The target was a fibronectin type-III domain-containing protein from a marine sediment metagenome, with this sequence: MVKLNGPMFSMDARGKLADSIVFSIWKGRNYARSLVTPSNPQSGPQTGMRSMMKFLAQQWTNLDSTEKADWLTRAQQTVISNFNAYVSFNMLRWRSYLNPSKLIPADETGTQPGVSVTTVTGGIRQCSLSIADHATDKPDWAYVIHRGTTGFTPAFSNVIAVVEWDSGGTTTYVDTPLSAGTYYYRIYGTLDTGLKGVVEAEVNGVAT

The starting binder was a helical miniprotein of 80 residues: SESFIDQLIESGSEEELFELFMVIMNIIQIFAQKHGDEEVEAEAMRIYMEFFSTDDEEVQKELLYEAKDLLEEVLEKYLQ

Co-folded model of the target and the binder:
Amino acid sequence: MVKLNGPMFSMDARGKLADSIVFSIWKGRNYARSLVTPSNPQSGPQTGMRSMMKFLAQQWTNLDSTEKADWLTRAQQTVISNFNAYVSFNMLRWRSYLNPSKLIPADETGTQPGVSVTTVTGGIRQCSLSIADHATDKPDWAYVIHRGTTGFTPAFSNVIAVVEWDSGGTTTYVDTPLSAGTYYYRIYGTLDTGLKGVVEAEVNGVAT
Amino acid sequence: SESFIDQLIESGSEEELFELFMVIMNIIQIFAQKHGDEEVEAEAMRIYMEFFSTDDEEVQKELLYEAKDLLEEVLEKYLQ
């Protein structure tokens, strides 16, 4: 009798098993998505969505054991991992322009973050943002950065980044690559409860 | 012969690549969490963070193949 457990199983059977499992879930996701999600826009929402996913992934290691246990409790109700419960819940919030939370459910408690003071420094194909916290009412988790034309209203469609708050008092972000021109920004900070800060007045910089 | 995952990586839209990535990563993390496999969890998190740190579709496809390989490893390790 030839031993066939290792390489032969690995090459053929595990690949077919992976395909079968993924296809089954994929079919269910696409059907449910087709019935619920209206369309897939190609523009600014994709940039904000990717930045939020990156932020959430980066912040997962900063959740404490109590927070992760609460997400595990949520995950057990829906047969998904605690990390996926955390991402899924927060991405559903974000698609409605609601800020992410370390809490389940998000309760939006705390002292509303005050207006930040942002300085924009133009450079070759870029604008560098230096976001100084409000003196007393600081965020504790993120800054949400919007870019638009002069006079624009901050909205989900014009978010370009969700960046980790710097506890040192100033958060930095480099907007690149940019063509030469003037770029306009609106920013607010967040608390890890999902509470939205006051939106800063429009600021601008010149990329060259 | 023809892998569904490979076909979707090669010809999927940007949104389909994102969704495929999320499906694969969820399966990996369910198995790693169930079995307390810290090495798989760490590797999965690395792939996750790198995928969302780039706008380069070709790098994203490379990471999707890494995720597929990790998924196959996990299934072999934990399914008889």

The site was mostly helical. The binder's first and fourth helices met the target stretch from Arg14 to Trp26, its third faced target Met53, Trp60 and Phe83, and its second reached across both patches. Nothing was tested at the bench: all structures and outcomes here came from computation.

The first design, Glu19Asp/Gln33Ile, changed a binder glutamate that lay against target Trp26 and paired with Arg33, and a glutamine hydrogen-bonded to target Asn82. The prediction put it level with the start. Asp19 kept Trp26 and formed salt bridges with target Arg29, Arg33 and Arg95, while Ile33 lost the bonds to Asn82. The effects may have cancelled.

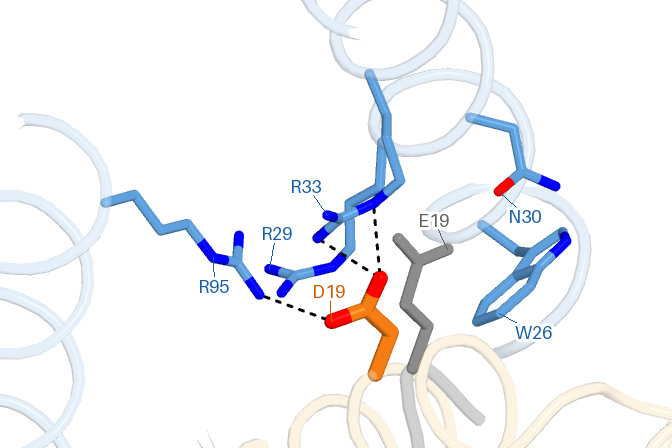
Glu19Asp near target Trp26, Arg29, Arg33 and Arg95, with the old side chain in gray, the new in orange and target residues in blue. Only one of the repeated predictions is pictured each time, with dashes for its possible hydrogen bonds; the text follows the consensus of the predictions, so the two can differ.

Glu19Tyr/Met25Tyr/Leu75Ile replaced the same glutamate, a methionine that grazed target Asn84, and a leucine resting on target Leu17, Ala18 and Ile21. Predicted binding was about unchanged. Tyr19 kept Trp26 without the salt bridge, Tyr25 reached target Phe83, and Ile75 preserved the leucine's contacts, as suited a similarly nonpolar side chain.

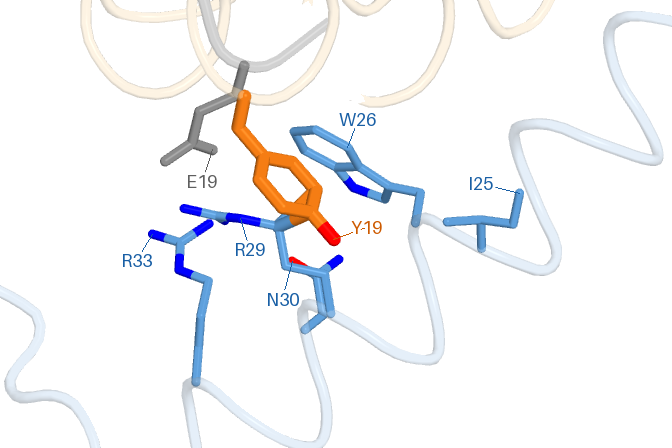
Glu19Tyr beside target Trp26, Arg29 and Arg33.

In Phe52Trp/Glu72Ser, the old phenylalanine touched target Met53, and the glutamate lay along target Arg14 and Gly15. This design was less likely to bind, by the model, and could not be placed reliably on the target. The larger ring may have crowded Met53, or serine may have been too short to reach Arg14.

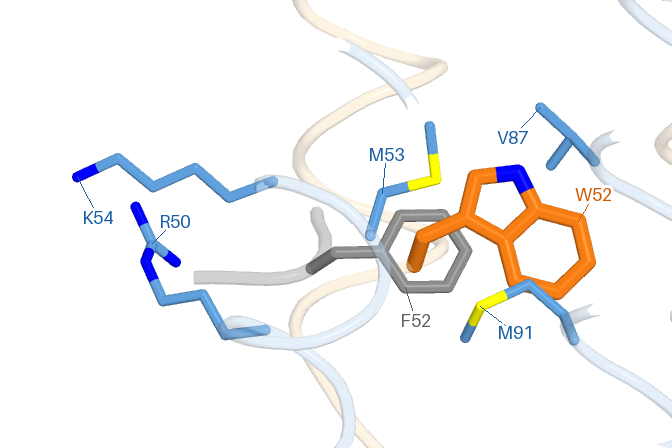
Phe52Trp among target Arg50, Met53 and Lys54.

Tyr48Phe/Leu79Ser altered a tyrosine against target Phe83 and a loop leucine against target Leu17. It came out about even in the prediction. Phe48 contacted target Met53 and Ala57 as well as Phe83, while Ser79 all but left Leu17. The tyrosine's hydroxyl seemed dispensable on this nonpolar patch.

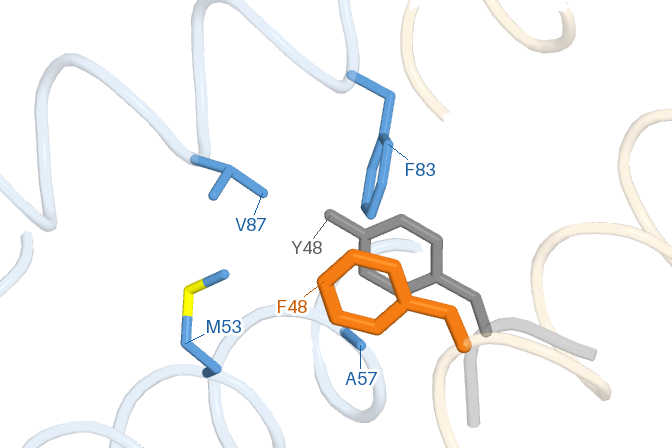
Tyr48Phe with target Met53, Ala57 and Phe83.

Glu19Tyr/Gln33Glu/Glu76Gln changed the binder's partners for target Arg33 and Asn82, along with a glutamate that touched target Phe9 and paired with Arg14. The model saw neither gain nor loss. Tyr19 hydrogen-bonded to the target's Trp26 backbone, Glu33 still bonded to Asn82, and Gln76 stayed against Arg14. The lost salt bridges were apparently either expendable or offset by new contacts.

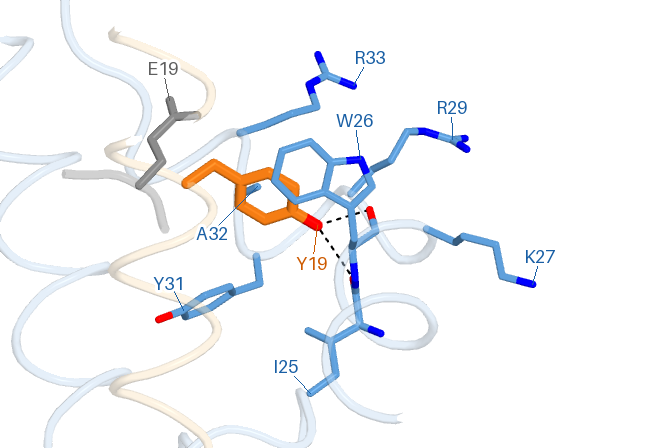
Glu19Tyr near target Trp26, Ala32 and Arg33.

Ser3Asn/Gln29Val replaced a serine hydrogen-bonded to target Asp19 and a glutamine lying on target Phe83. The result was a predicted loss, with no dependable structure for the complex. Valine is short and less suited to helices, which might have mattered, but Asn3 could equally have been responsible.

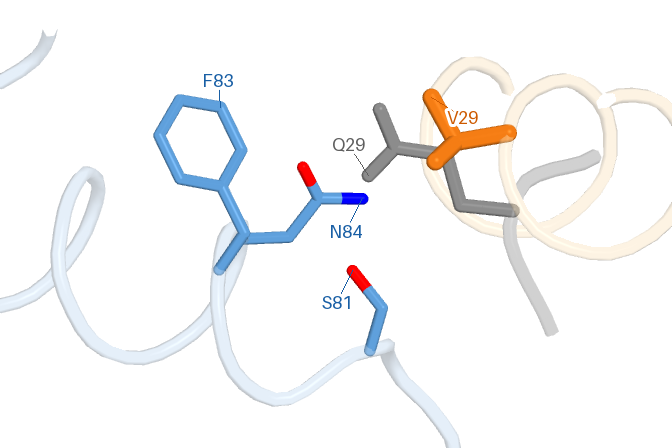
Gln29Val facing target Ser81, Phe83 and Asn84.

Val23Ile/Asp55Asn changed a valine seated on target Val22 and Ile25, and a loop aspartate paired with target Arg50. It came out ahead in the prediction and became the current lead. Ile23 kept both neighbours and reached target Trp26, while Asn55 gave up the salt bridge. The extra carbon probably filled the hydrophobic patch better, though neither substitution was tried alone.

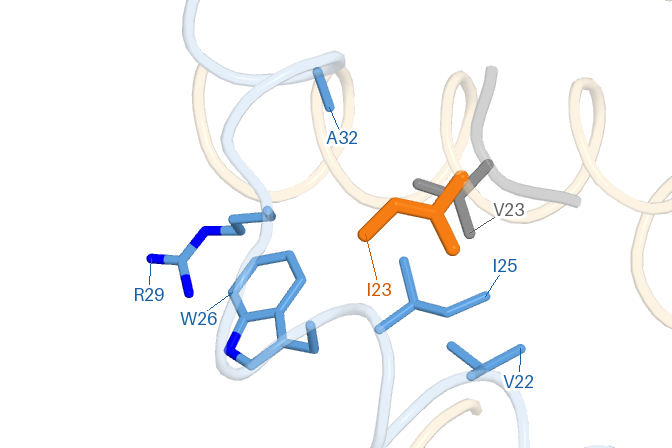
Val23Ile against target Val22, Ile25 and Trp26.

On that background came Phe4Val/Gln29Thr. Binder Phe4 had covered target Val22, Phe23 and Trp26, its backbone bonding to Asp19, and Gln29 had rested on target Phe83. A large predicted loss followed, and the model found no convincing way to dock the binder. Both replacements were smaller and branched near the backbone, so either could have left an aromatic surface of the target uncovered.

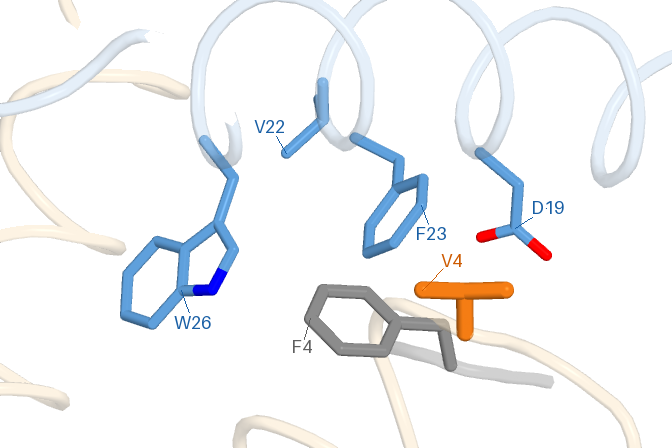
Phe4Val with target Asp19, Val22, Phe23 and Trp26.

Ile5Val/Phe51Gln involved an isoleucine touching target Ala18, Asp19 and Val22, and a phenylalanine that only brushed target Arg50. The design fell behind the current lead in the prediction. Val5 kept its backbone bond to Asp19 but lost Ala18, and position 51 made a backbone hydrogen bond with Arg50. Thinner packing at position 5 was a plausible cost, though losing the ring at 51 might also have contributed.

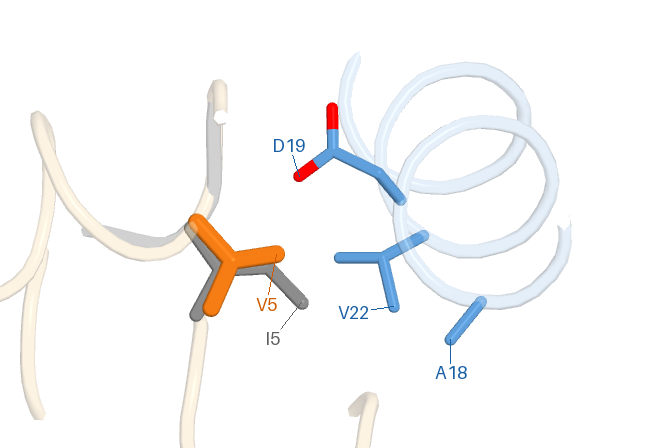
Ile5Val beside target Ala18, Asp19 and Val22.

Glu14Ala/Ile30Met replaced a glutamate paired with target Arg50 and an isoleucine against target Val79 and Ile80. By the model, this binder was less likely to bind, and its position was uncertain. Flexible methionine may have fitted less well than compact isoleucine, but no contacts were available to separate that from the missing charge.

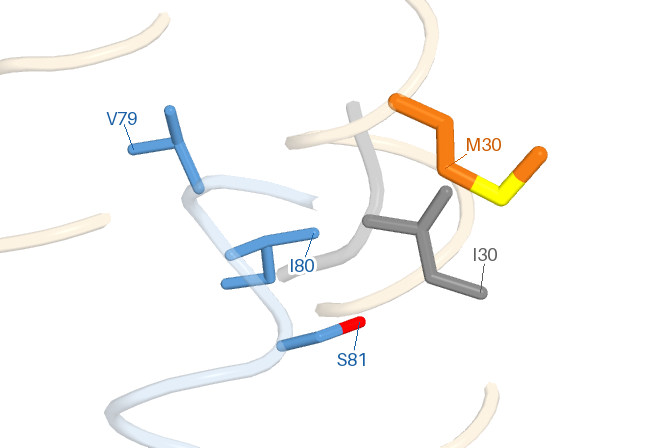
Ile30Met near target Val79, Ile80 and Ser81.

In Ile24Leu/Gln29Ala/Met49Lys, the old residues had respectively skimmed target Val22, leaned on Phe83, and lain across Ala57 and Gln58. The design came out far behind in the prediction, without a trustworthy arrangement of the two chains. Position 29 had again been shortened, and lysine brought a positive charge close to target Lys54; either might have hurt.

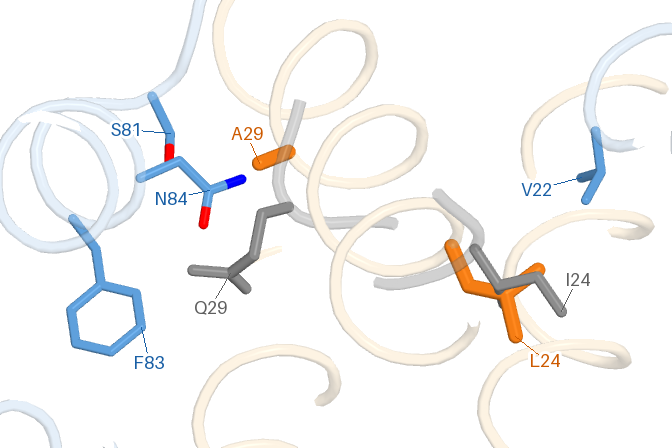
Gln29Ala and Ile24Leu with target Val22, Ser81, Phe83 and Asn84.

Ile23Thr/Glu41Leu/Leu75Gln changed the isoleucine on target Val22, Ile25 and Trp26, a glutamate hydrogen-bonded to target Trp60, and the leucine on target Leu17, Ala18 and Ile21. It was much less likely to bind, by the model, which settled on no clear complex. Polar groups now stood at two hydrophobic contacts, and leucine could not make the bond to Trp60. Any of these might have explained the drop.

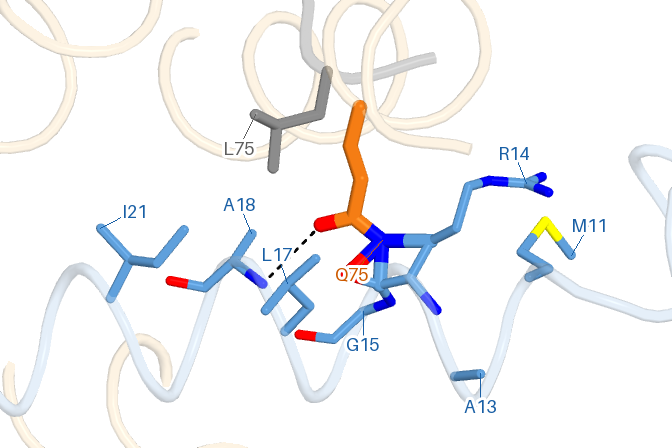
Leu75Gln among target Leu17, Ala18 and Ile21.

Met45Leu/Met49Ile replaced two methionines in the third helix, one touching target Ala57, Trp60 and Phe83, the other Ala57 and Gln58. This was a predicted gain, and the pair joined the current lead. Leu45 held Trp60 and Phe83, and Ile49 added target Lys54 to its contacts. Less flexible nonpolar side chains may have seated the helix more firmly, even as binder Glu14 lost its salt bridge to target Arg50.

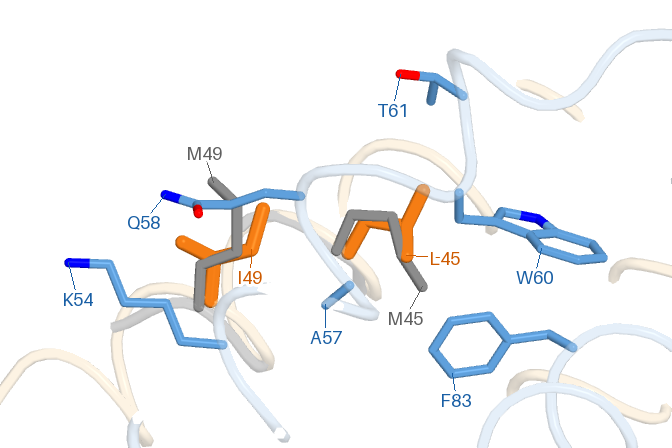
Met45Leu and Met49Ile along target Lys54, Ala57, Gln58, Trp60 and Phe83.

Tyr48Leu/Glu73Phe changed a tyrosine that by now spanned target Met53, Ala57 and Phe83, and a glutamate at the fringe of target Arg14. The predicted loss was large. Leu48 retained only Phe83, and Phe73 found no lasting partner on the target. Since phenylalanine had been tolerated at 48, an aromatic ring was probably needed to bridge the patch, although Phe73 could have shared the blame.

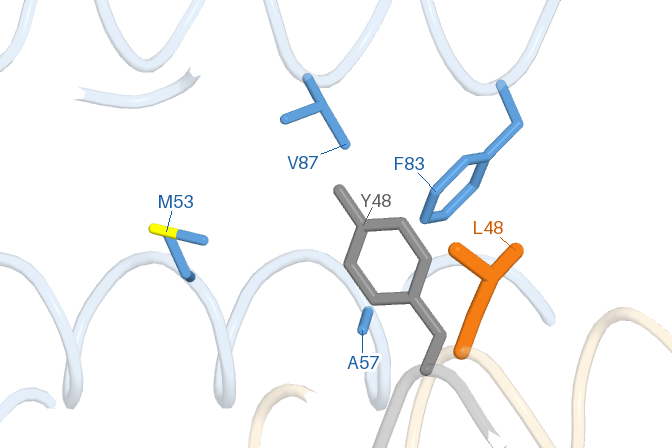
Tyr48Leu with target Met53, Ala57 and Phe83.

Asn26Asp/Gln29Met/Tyr48Phe altered an asparagine in contact with target Asn84, the glutamine on target Phe83, and that same tyrosine. The design was more likely to bind, by the model, and became the current lead. Asp26 hydrogen-bonded to target Ser81, through both backbone and side chain, and to Asn84, while also touching Ile80. Met29 stayed on Phe83, and Phe48 kept the tyrosine's contacts. The carboxylate's bonds and a long nonpolar side chain at 29 were plausible reasons, but their shares could not be separated.

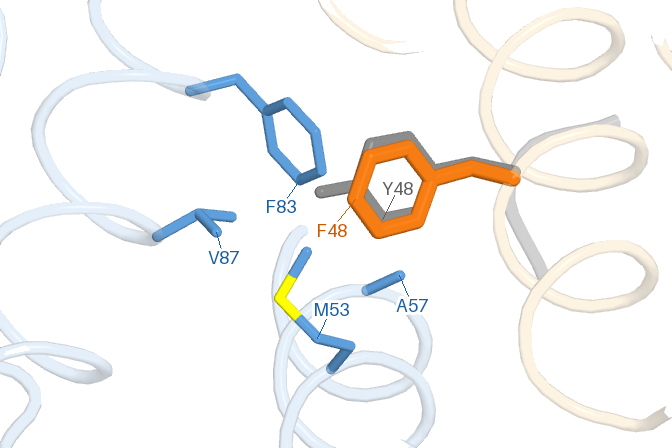
Tyr48Phe against target Met53, Ala57 and Phe83.

That design was the best overall, far ahead of the start in the prediction and with a confidently modelled interface. It carried Val23Ile/Asn26Asp/Gln29Met/Met45Leu/Tyr48Phe/Met49Ile/Asp55Asn: SESFIDQLIESGSEEELFELFMIIMDIIMIFAQKHGDEEVEAEALRIFIEFFSTNDEEVQKELLYEAKDLLEEVLEKYLQ

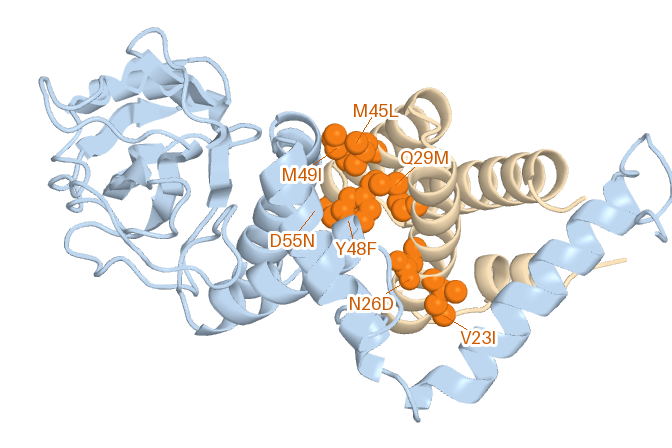
The whole final complex, with the target in pale blue, the binder in pale orange and side chains that differ from the start as orange spheres.

For this target, the predictions favored close nonpolar cover of two patches. On one, binder Phe4, Ile5 and Ile23 covered the surface from target Ala18 to Trp26, with leucine or isoleucine at 75 beside target Leu17 and Ile21. On the other, binder Met29, Leu45, Ile49, Phe52 and an aromatic ring at 48 covered target Met53, Ala57, Trp60 and Phe83, with Ile30 nearby on target Ile80.

The favored polar contacts were binder Asp26 with target Ser81 and Asn84, the binder's N-terminal residues with target Asp19, and binder Glu41 with target Trp60. Acidic side chains suited the target's arginines, but designs lost salt bridges from binder positions 14, 19, 55 and 76 without falling behind.

The predictions argued against shrinking binder positions 4, 5 or 29, removing the ring at 48, enlarging the one at 52, and putting polar or charged side chains at 23, 49 or 75. Because every substitution came with others, each warning remained an inference from combined changes.